The target is a proteinase inhibitor from a flowering plant (Mesangiospermae).

Target sequence: MGDECQGKNSWPELVGFDGQTAAARIESENPNVNAIVVQEGFNVTTDYRCDRVWVWVSKAGKVTETPIIG

Starting nanobody, numbered sequentially along the chain and not by an antibody scheme: EVQLVESGGGLVQPGGSLRLSCAASGFTSSTYVTAWFRQAPGKEREGVSGIDTGHGILYYADSVKGRFTISSDNAKNTVYLQMNSLRPEDTAVYYCARKESYYYSGVLESFMAYWGKGTLVTVSS

Every structure and binding outcome described here is a computational prediction, not a measurement.

## Mutant 1: Phe111Asn

What happens to predicted binding with Phe111Asn is that it stays about the same. The mutation replaces an aromatic ring in the binder's CDR3 loop with a small polar amide. Neither version docks in a reliable pose, so there are no contacts to compare, and the starting design remains the parent.

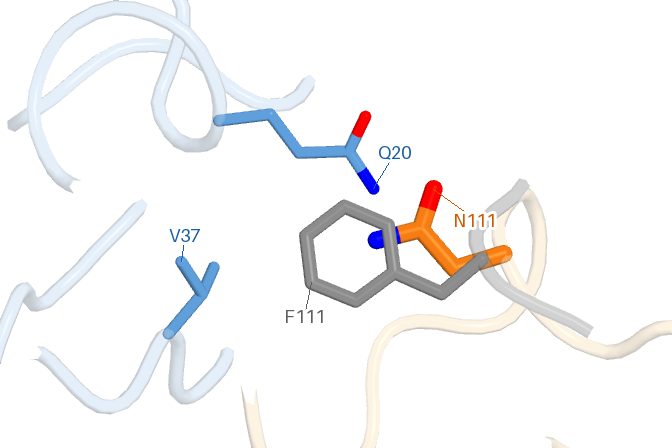
Phe111Asn with target Gln20 and Val37, showing the old side chain in gray, the new one in orange and target residues in blue. Here and below, any dashes link polar atoms that lie close in one sampled model; a bond that most other predictions lack is treated as absent in the text.

## Mutant 2: Phe111Leu

Under Phe111Leu, predicted affinity for the target holds roughly steady. Leucine keeps the position hydrophobic without the ring, but the binder's placement is still uncertain. A tie between two poorly docked designs says little about what this position needs. The parent is unchanged.

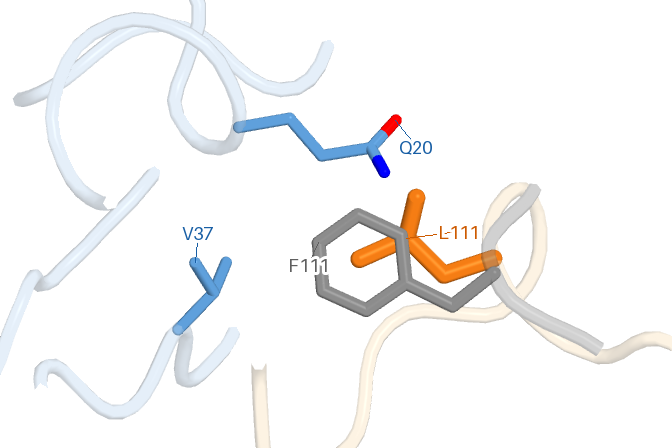
Phe111Leu with target Gln20 and Val37.

## Mutant 3: Leu108Ala

Predicted affinity for the Leu108Ala variant goes up sharply. The binder now has a well-defined pose, in which CDR3 residue Ala108 only grazes Gln39 and Val57 on the target's strands. Such light contact is unlikely to supply much binding itself, so the benefit probably comes from removing a leucine that keeps the loop from seating. This mutant becomes the parent.

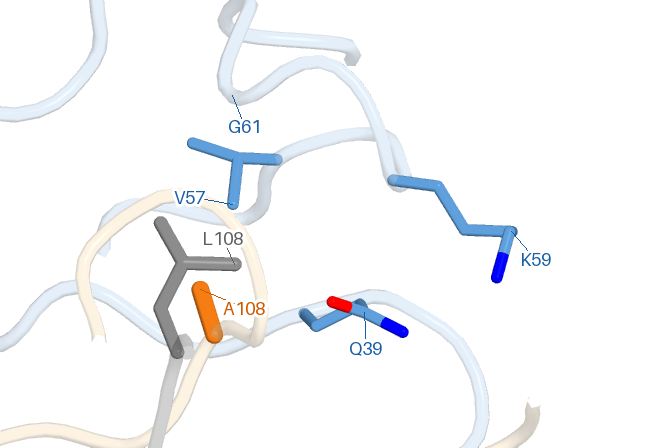
Leu108Ala with target Gln39, Val57, Lys59 and Gly61.

## Mutant 4: Ala108Val

With Ala108Val, predicted binding goes down. Valine makes fuller contact than alanine, packing against target Val37, Val38, Gln39 and Val57, and binder Ile57 picks up target Trp54. However, binder Val107 loses its backbone hydrogen bond with target Val37, and binder Ser110 loses its bond to the backbone of target Gly61. The branched side chain seems to gain packing by displacing its neighbors. Ala108 stays.

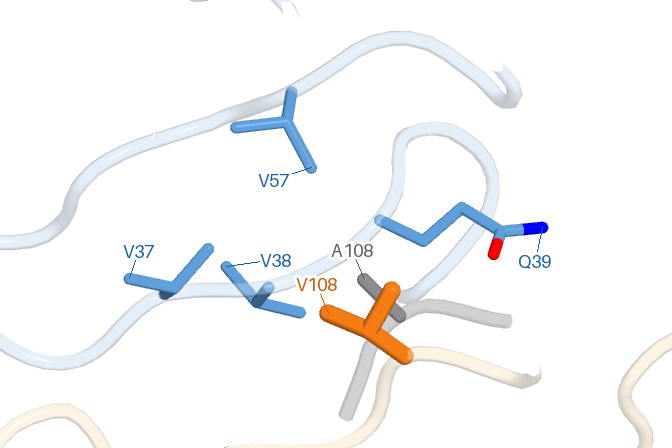
Ala108Val with target Val37, Val38, Gln39 and Val57.

## Mutant 5: Ser110Ala

Under Ser110Ala, predicted affinity for the target goes up. This CDR3 position gives up serine's hydrogen bond to the backbone of target Gly61 and instead packs against target Ala60, in a loop. Next door, binder Glu109 gains a hydrogen bond to target Gln39. A small nonpolar side chain may let this stretch settle more favorably than the hydroxyl does. The mutation is carried forward alongside Leu108Ala.

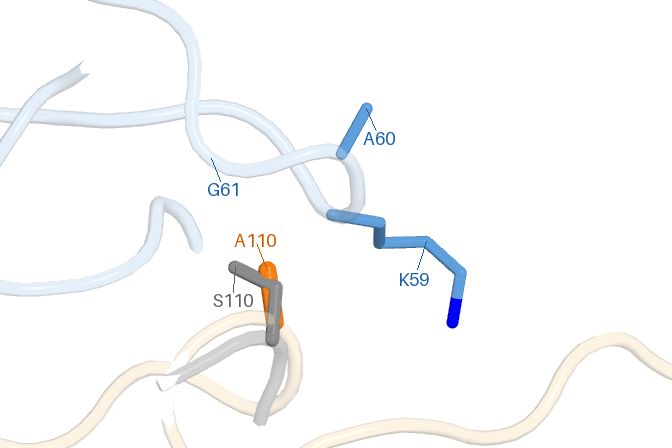
Ser110Ala with target Lys59, Ala60 and Gly61.

## Mutant 6: Ala108Leu

Predicted affinity for the Ala108Leu variant goes down steeply. Alanine sits lightly against target Val37, Gln39 and Val57, whereas restoring leucine leaves the binder without a dependable pose, even with Ala110 present. The order of alanine, then valine, then leucine suggests a tight limit on size here. The parent keeps Ala108.

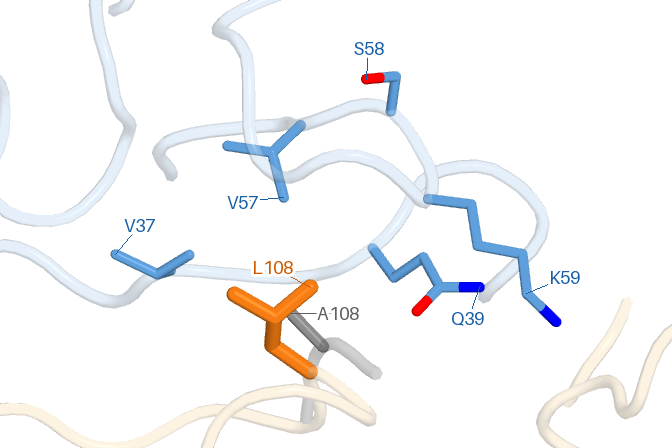
Ala108Leu with target Val37, Gln39, Val57, Ser58 and Lys59.

## Mutant 7: Phe111Leu

What happens to predicted binding with Phe111Leu, now made in a docked parent, is that it goes down. Phe111 lies across target Asp18, Gly19, Gln20, Val37 and Gly61, where the start of the helix meets the strands. Leucine reaches only Gln20 and Val37. Binder Ala108 gains packing on target Gln39, but binder Glu109 loses a hydrogen bond to it. The flat ring appears to cover this glycine-rich patch better than a branched chain, and Phe111 is retained.

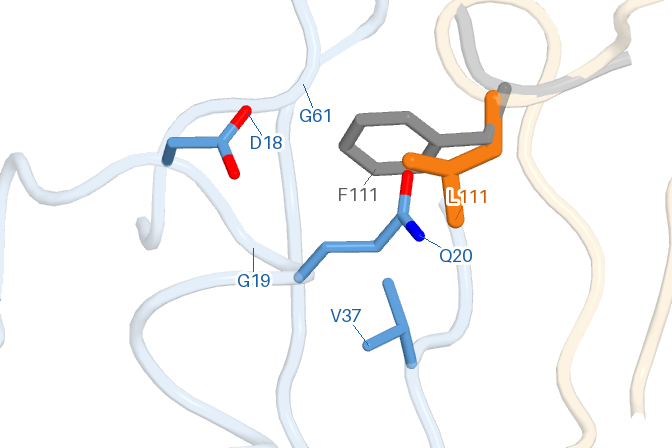
Phe111Leu with target Asp18, Gly19, Gln20, Val37 and Gly61.

## Mutant 8: Ser105Tyr

Under Ser105Tyr, predicted affinity for the target is essentially steady. Serine at this CDR3 position just brushes target Ile36 and Val37, and the much larger tyrosine does no more. The side chain probably points away from the interface, where extra bulk neither helps nor hurts. The mutation is not kept.

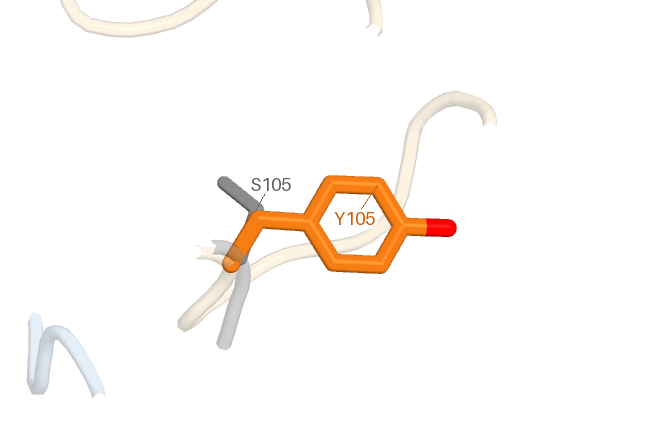
Ser105Tyr, with no target residue close enough to be drawn.

## Mutant 9: Ser105Gly

Predicted affinity for the Ser105Gly variant goes up. Glycine still makes only glancing contact, with target Ala35 as well as Ile36 and Val37, but neighboring binder Tyr104 gains a backbone-to-backbone hydrogen bond with target Val37. Since serine and tyrosine perform alike, the likely cause is glycine's backbone freedom, which could help CDR3 lie along the target strand. The new parent carries Ser105Gly + Leu108Ala + Ser110Ala.

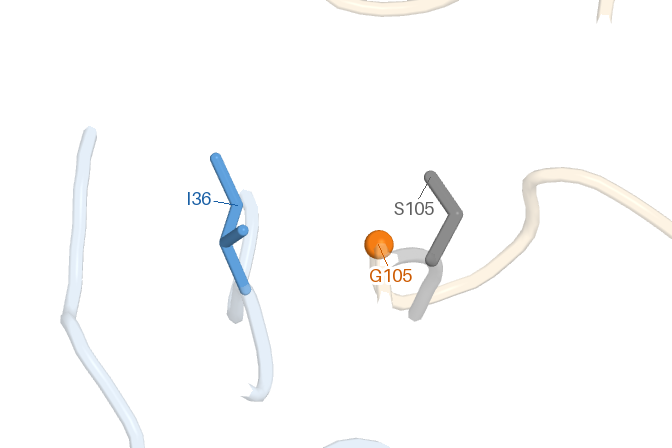
Ser105Gly with target Ile36.

## Mutant 10: Glu109Asp

With Glu109Asp, predicted binding goes down. In CDR3, Glu109 packs against target Gln39 and Lys59, hydrogen bonds to Gln39 and forms a salt bridge with Lys59. Aspartate keeps only the backbone hydrogen bond to Gln39: it has the same charge but apparently lacks the reach. Binder framework residue Glu44 trades its packing on Lys59 for a salt bridge, and binder Gly105 gains a backbone bond with target Val37, but these do not make up the loss. Glu109 stays.

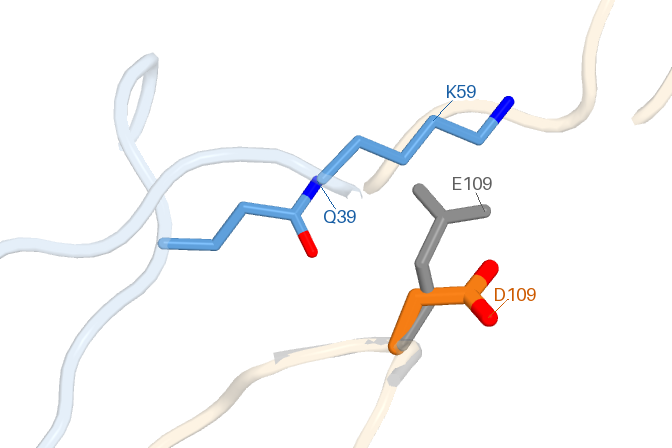
Glu109Asp with target Gln39 and Lys59.

## Mutant 11: Phe111Thr

Under Phe111Thr, predicted affinity for the target drops a long way. Of the patch that phenylalanine covers, threonine touches only target Gln20. Binder Glu109 also loses its side-chain hydrogen bond and packing with target Gln39, and binder Ala110 comes off target Ala60. The ring may therefore hold the preceding stretch of CDR3 in place as well as making its own contacts. The parent stands.

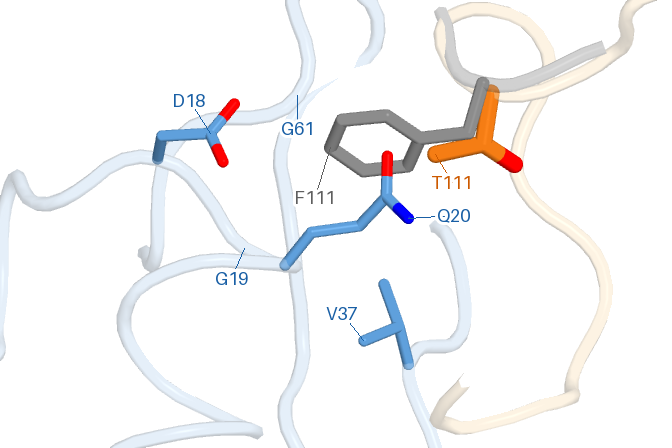
Phe111Thr with target Asp18, Gly19, Gln20, Val37 and Gly61.

## Mutant 12: Phe111Asn

Predicted affinity for the Phe111Asn variant goes down on this parent. Asparagine packs against and hydrogen bonds to target Gln20, but leaves the rest of the ring's patch. Binder Glu109 loses its side-chain hold on target Gln39, and binder Glu44 no longer packs on target Lys59. A polar contact seems a poor exchange for broad packing, a cost that is hidden in the undocked starting design. The mutation is dropped.

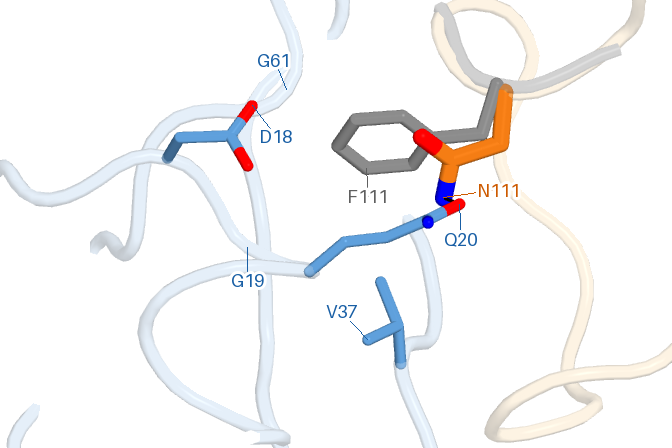
Phe111Asn with target Asp18, Gly19, Gln20, Val37 and Gly61.

## Mutant 13: Phe111Trp

What happens to predicted binding with Phe111Trp is that it falls heavily. Tryptophan keeps most of phenylalanine's contacts, losing target Asp18 but adding target Val57 and a hydrogen bond to target Gln20. Elsewhere, binder Tyr104 loses its backbone bond with target Val37, and binder Glu109 and Ala110 lose their packing on target Gln39 and Ala60. The larger ring system probably fits only by shifting the loop, so being aromatic is not enough. Phe111 remains.

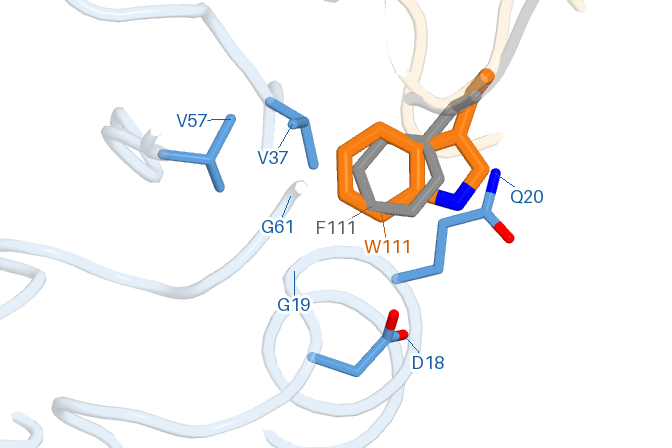
Phe111Trp with target Asp18, Gly19, Gln20, Val37, Val57 and Gly61.

## Mutant 14: Ala110Tyr

Under Ala110Tyr, predicted affinity for the target goes down. Tyrosine keeps the packing on target Ala60, extends it to Gly61 and hydrogen bonds to the backbone of target Gln20. The only contact lost is that of binder Glu44 with target Lys59. These changes do not readily explain the result, though the bulky ring may be awkward to accommodate. The parent keeps Ala110.

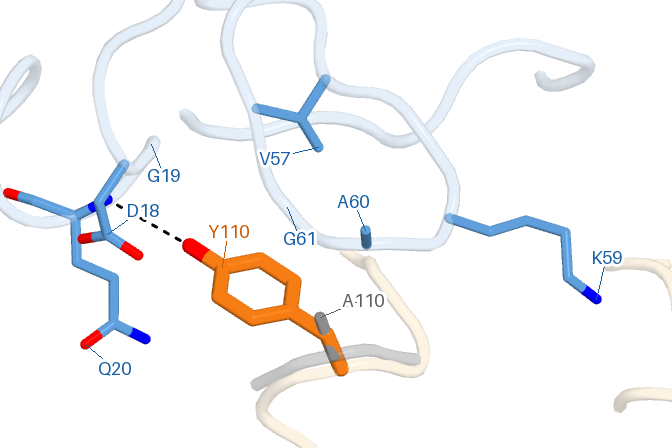
Ala110Tyr with target residues including Gln20, Lys59, Ala60 and Gly61.

## Mutant 15: Tyr104His

Predicted affinity for the Tyr104His variant stays about the same. Both rings at this CDR3 position rest on Ala23, Ala24 and Glu27 of the target helix, which suggests that either can cover that surface. The backbone hydrogen bond with target Val37 disappears at no clear cost, so that bond alone may not account for the benefit of Gly105. Tyr104 is retained.

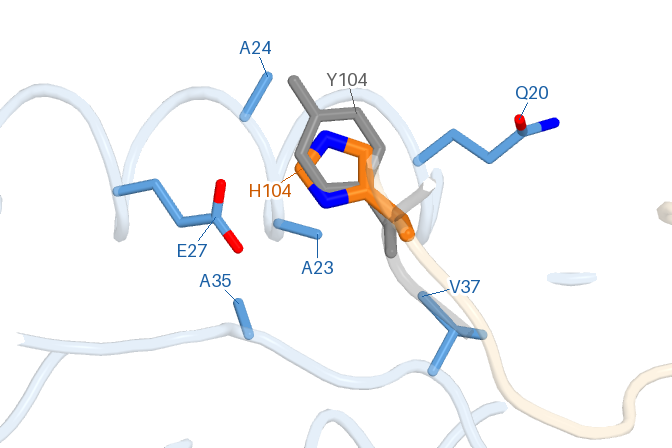
Tyr104His with target residues including Ala23, Ala24, Glu27 and Val37.

## Mutant 16: Ala110Gln

With Ala110Gln, predicted binding goes down. Glutamine packs on target Gly61 as well as Ala60, and nothing is lost elsewhere, so the contacts leave the drop unexplained. Serine, tyrosine and glutamine all trail alanine, which hints that the position prefers something small and nonpolar. The parent is unchanged.

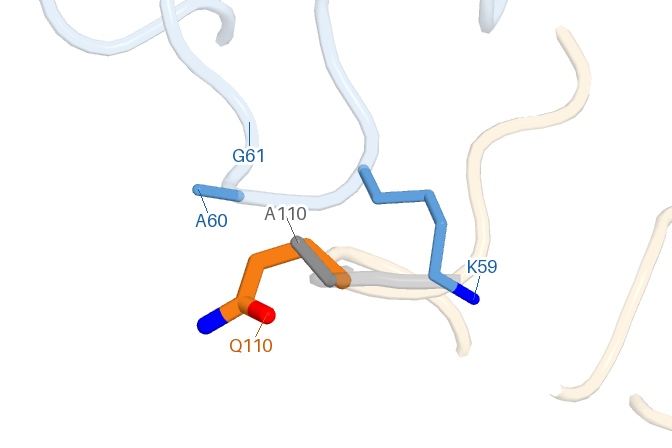
Ala110Gln with target Lys59, Ala60 and Gly61.

## Mutant 17: Phe111Leu

Under Phe111Leu, this time with Gly105 in place, predicted affinity for the target goes down. Leucine retains only target Val37 from the ring's patch. Binder Tyr104 gains packing on target Gln20, but binder Glu109 loses its side-chain contacts with target Gln39 and binder Ala110 leaves target Ala60. Hydrophobicity without the ring's shape again appears insufficient, and Phe111 stays.

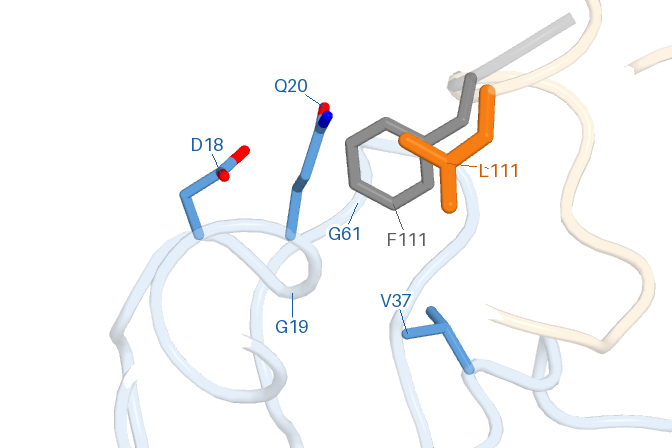
Phe111Leu with target Asp18, Gly19, Gln20, Val37 and Gly61.

## Mutant 18: Phe111Asp

Predicted affinity for the Phe111Asp variant goes down. Like asparagine, aspartate packs on and hydrogen bonds to target Gln20 alone. Binder Tyr104 loses its backbone bond with target Val37, and binder Glu109 its side-chain contacts with target Gln39. The neutral amide fares similarly, so lost coverage is a likelier cause than the negative charge. The mutation is not adopted.

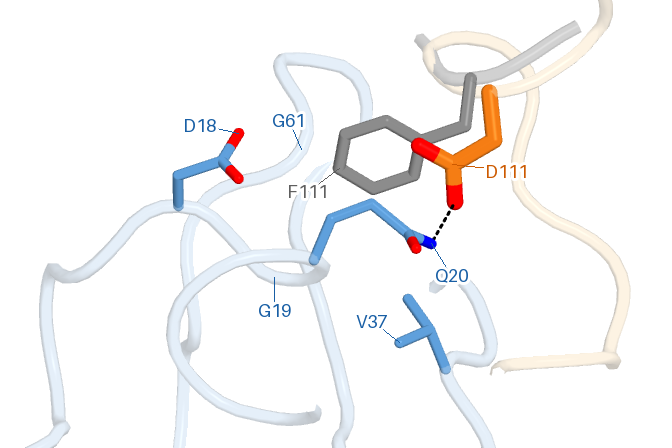
Phe111Asp with target Asp18, Gly19, Gln20, Val37 and Gly61.

## Mutant 19: Phe111Arg

What happens to predicted binding with Phe111Arg is that it drops sharply. Arginine packs only on target Gln20 and forms no salt bridge with target Asp18. Binder Glu44 switches from packing to a salt bridge with target Lys59, while binder Glu109 loses its side-chain contacts with target Gln39. A long, flexible, charged chain seems ill suited to a patch that a compact ring covers well. The parent stands.

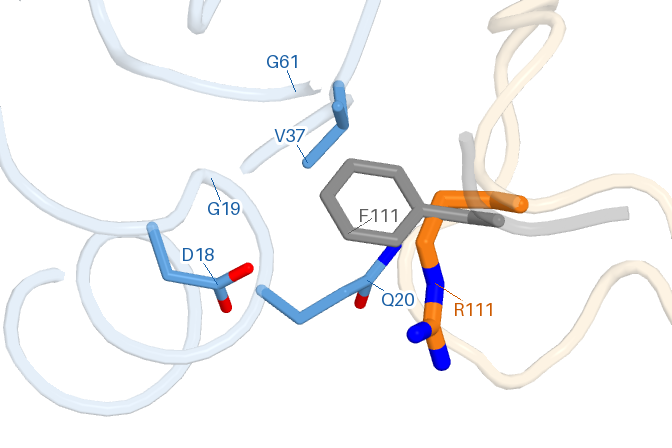
Phe111Arg with target Asp18, Gly19, Gln20, Val37 and Gly61.

## Best design

The best design is mutant 9, Ser105Gly + Leu108Ala + Ser110Ala. It is predicted to bind far better than the starting nanobody, and its modelled interface is confident. Each of these mutations makes a CDR3 side chain smaller.

Final sequence: EVQLVESGGGLVQPGGSLRLSCAASGFTSSTYVTAWFRQAPGKEREGVSGIDTGHGILYYADSVKGRFTISSDNAKNTVYLQMNSLRPEDTAVYYCARKESYYYGGVAEAFMAYWGKGTLVTVSS

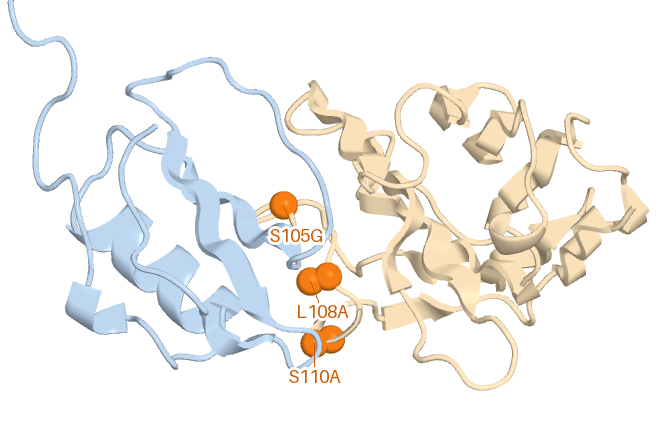
The final complex, with the target in pale blue, the binder in pale orange and the side chains that differ from the start as orange spheres.

## What this target wants

The predictions favor a CDR3 that lies close along the target strand from Val37 to Gln39. Binder Tyr104 and Gly106 form backbone hydrogen bonds with Val37, and binder Val107 bonds to the backbone of Gln39 while packing on target Val38 and Phe42. This arrangement appears to work best with glycine at binder position 105 and alanine at 108 and 110, with position 108 especially intolerant of bulk.

Among the larger binder side chains, the predictions favor phenylalanine at 111, spanning target Asp18, Gly19, Gln20, Val37 and Gly61, and glutamate at 109, long enough to reach both target Gln39 and Lys59. At 104, either tyrosine or histidine serves against the target helix.

The rest of the modelled interface is not tested by mutation. In CDR2, binder His55, Ile57 and Tyr59 together cover target Asn34, Ile36, Val38, Phe42, Val44 and Trp54. From the framework, binder Tyr60 and Asp62 hydrogen bond to target Asn43, and binder Glu44 and Arg45 contact target Lys59.

The predictions argue against enlarging binder positions 108 or 110, shortening Glu109, or replacing Phe111 with a smaller, polar, charged or bulkier residue. Valine at 108, tyrosine at 110 and tryptophan at 111 all add contacts of their own yet lower predicted affinity, so the fit of the whole loop seems to matter more than how much any one side chain touches.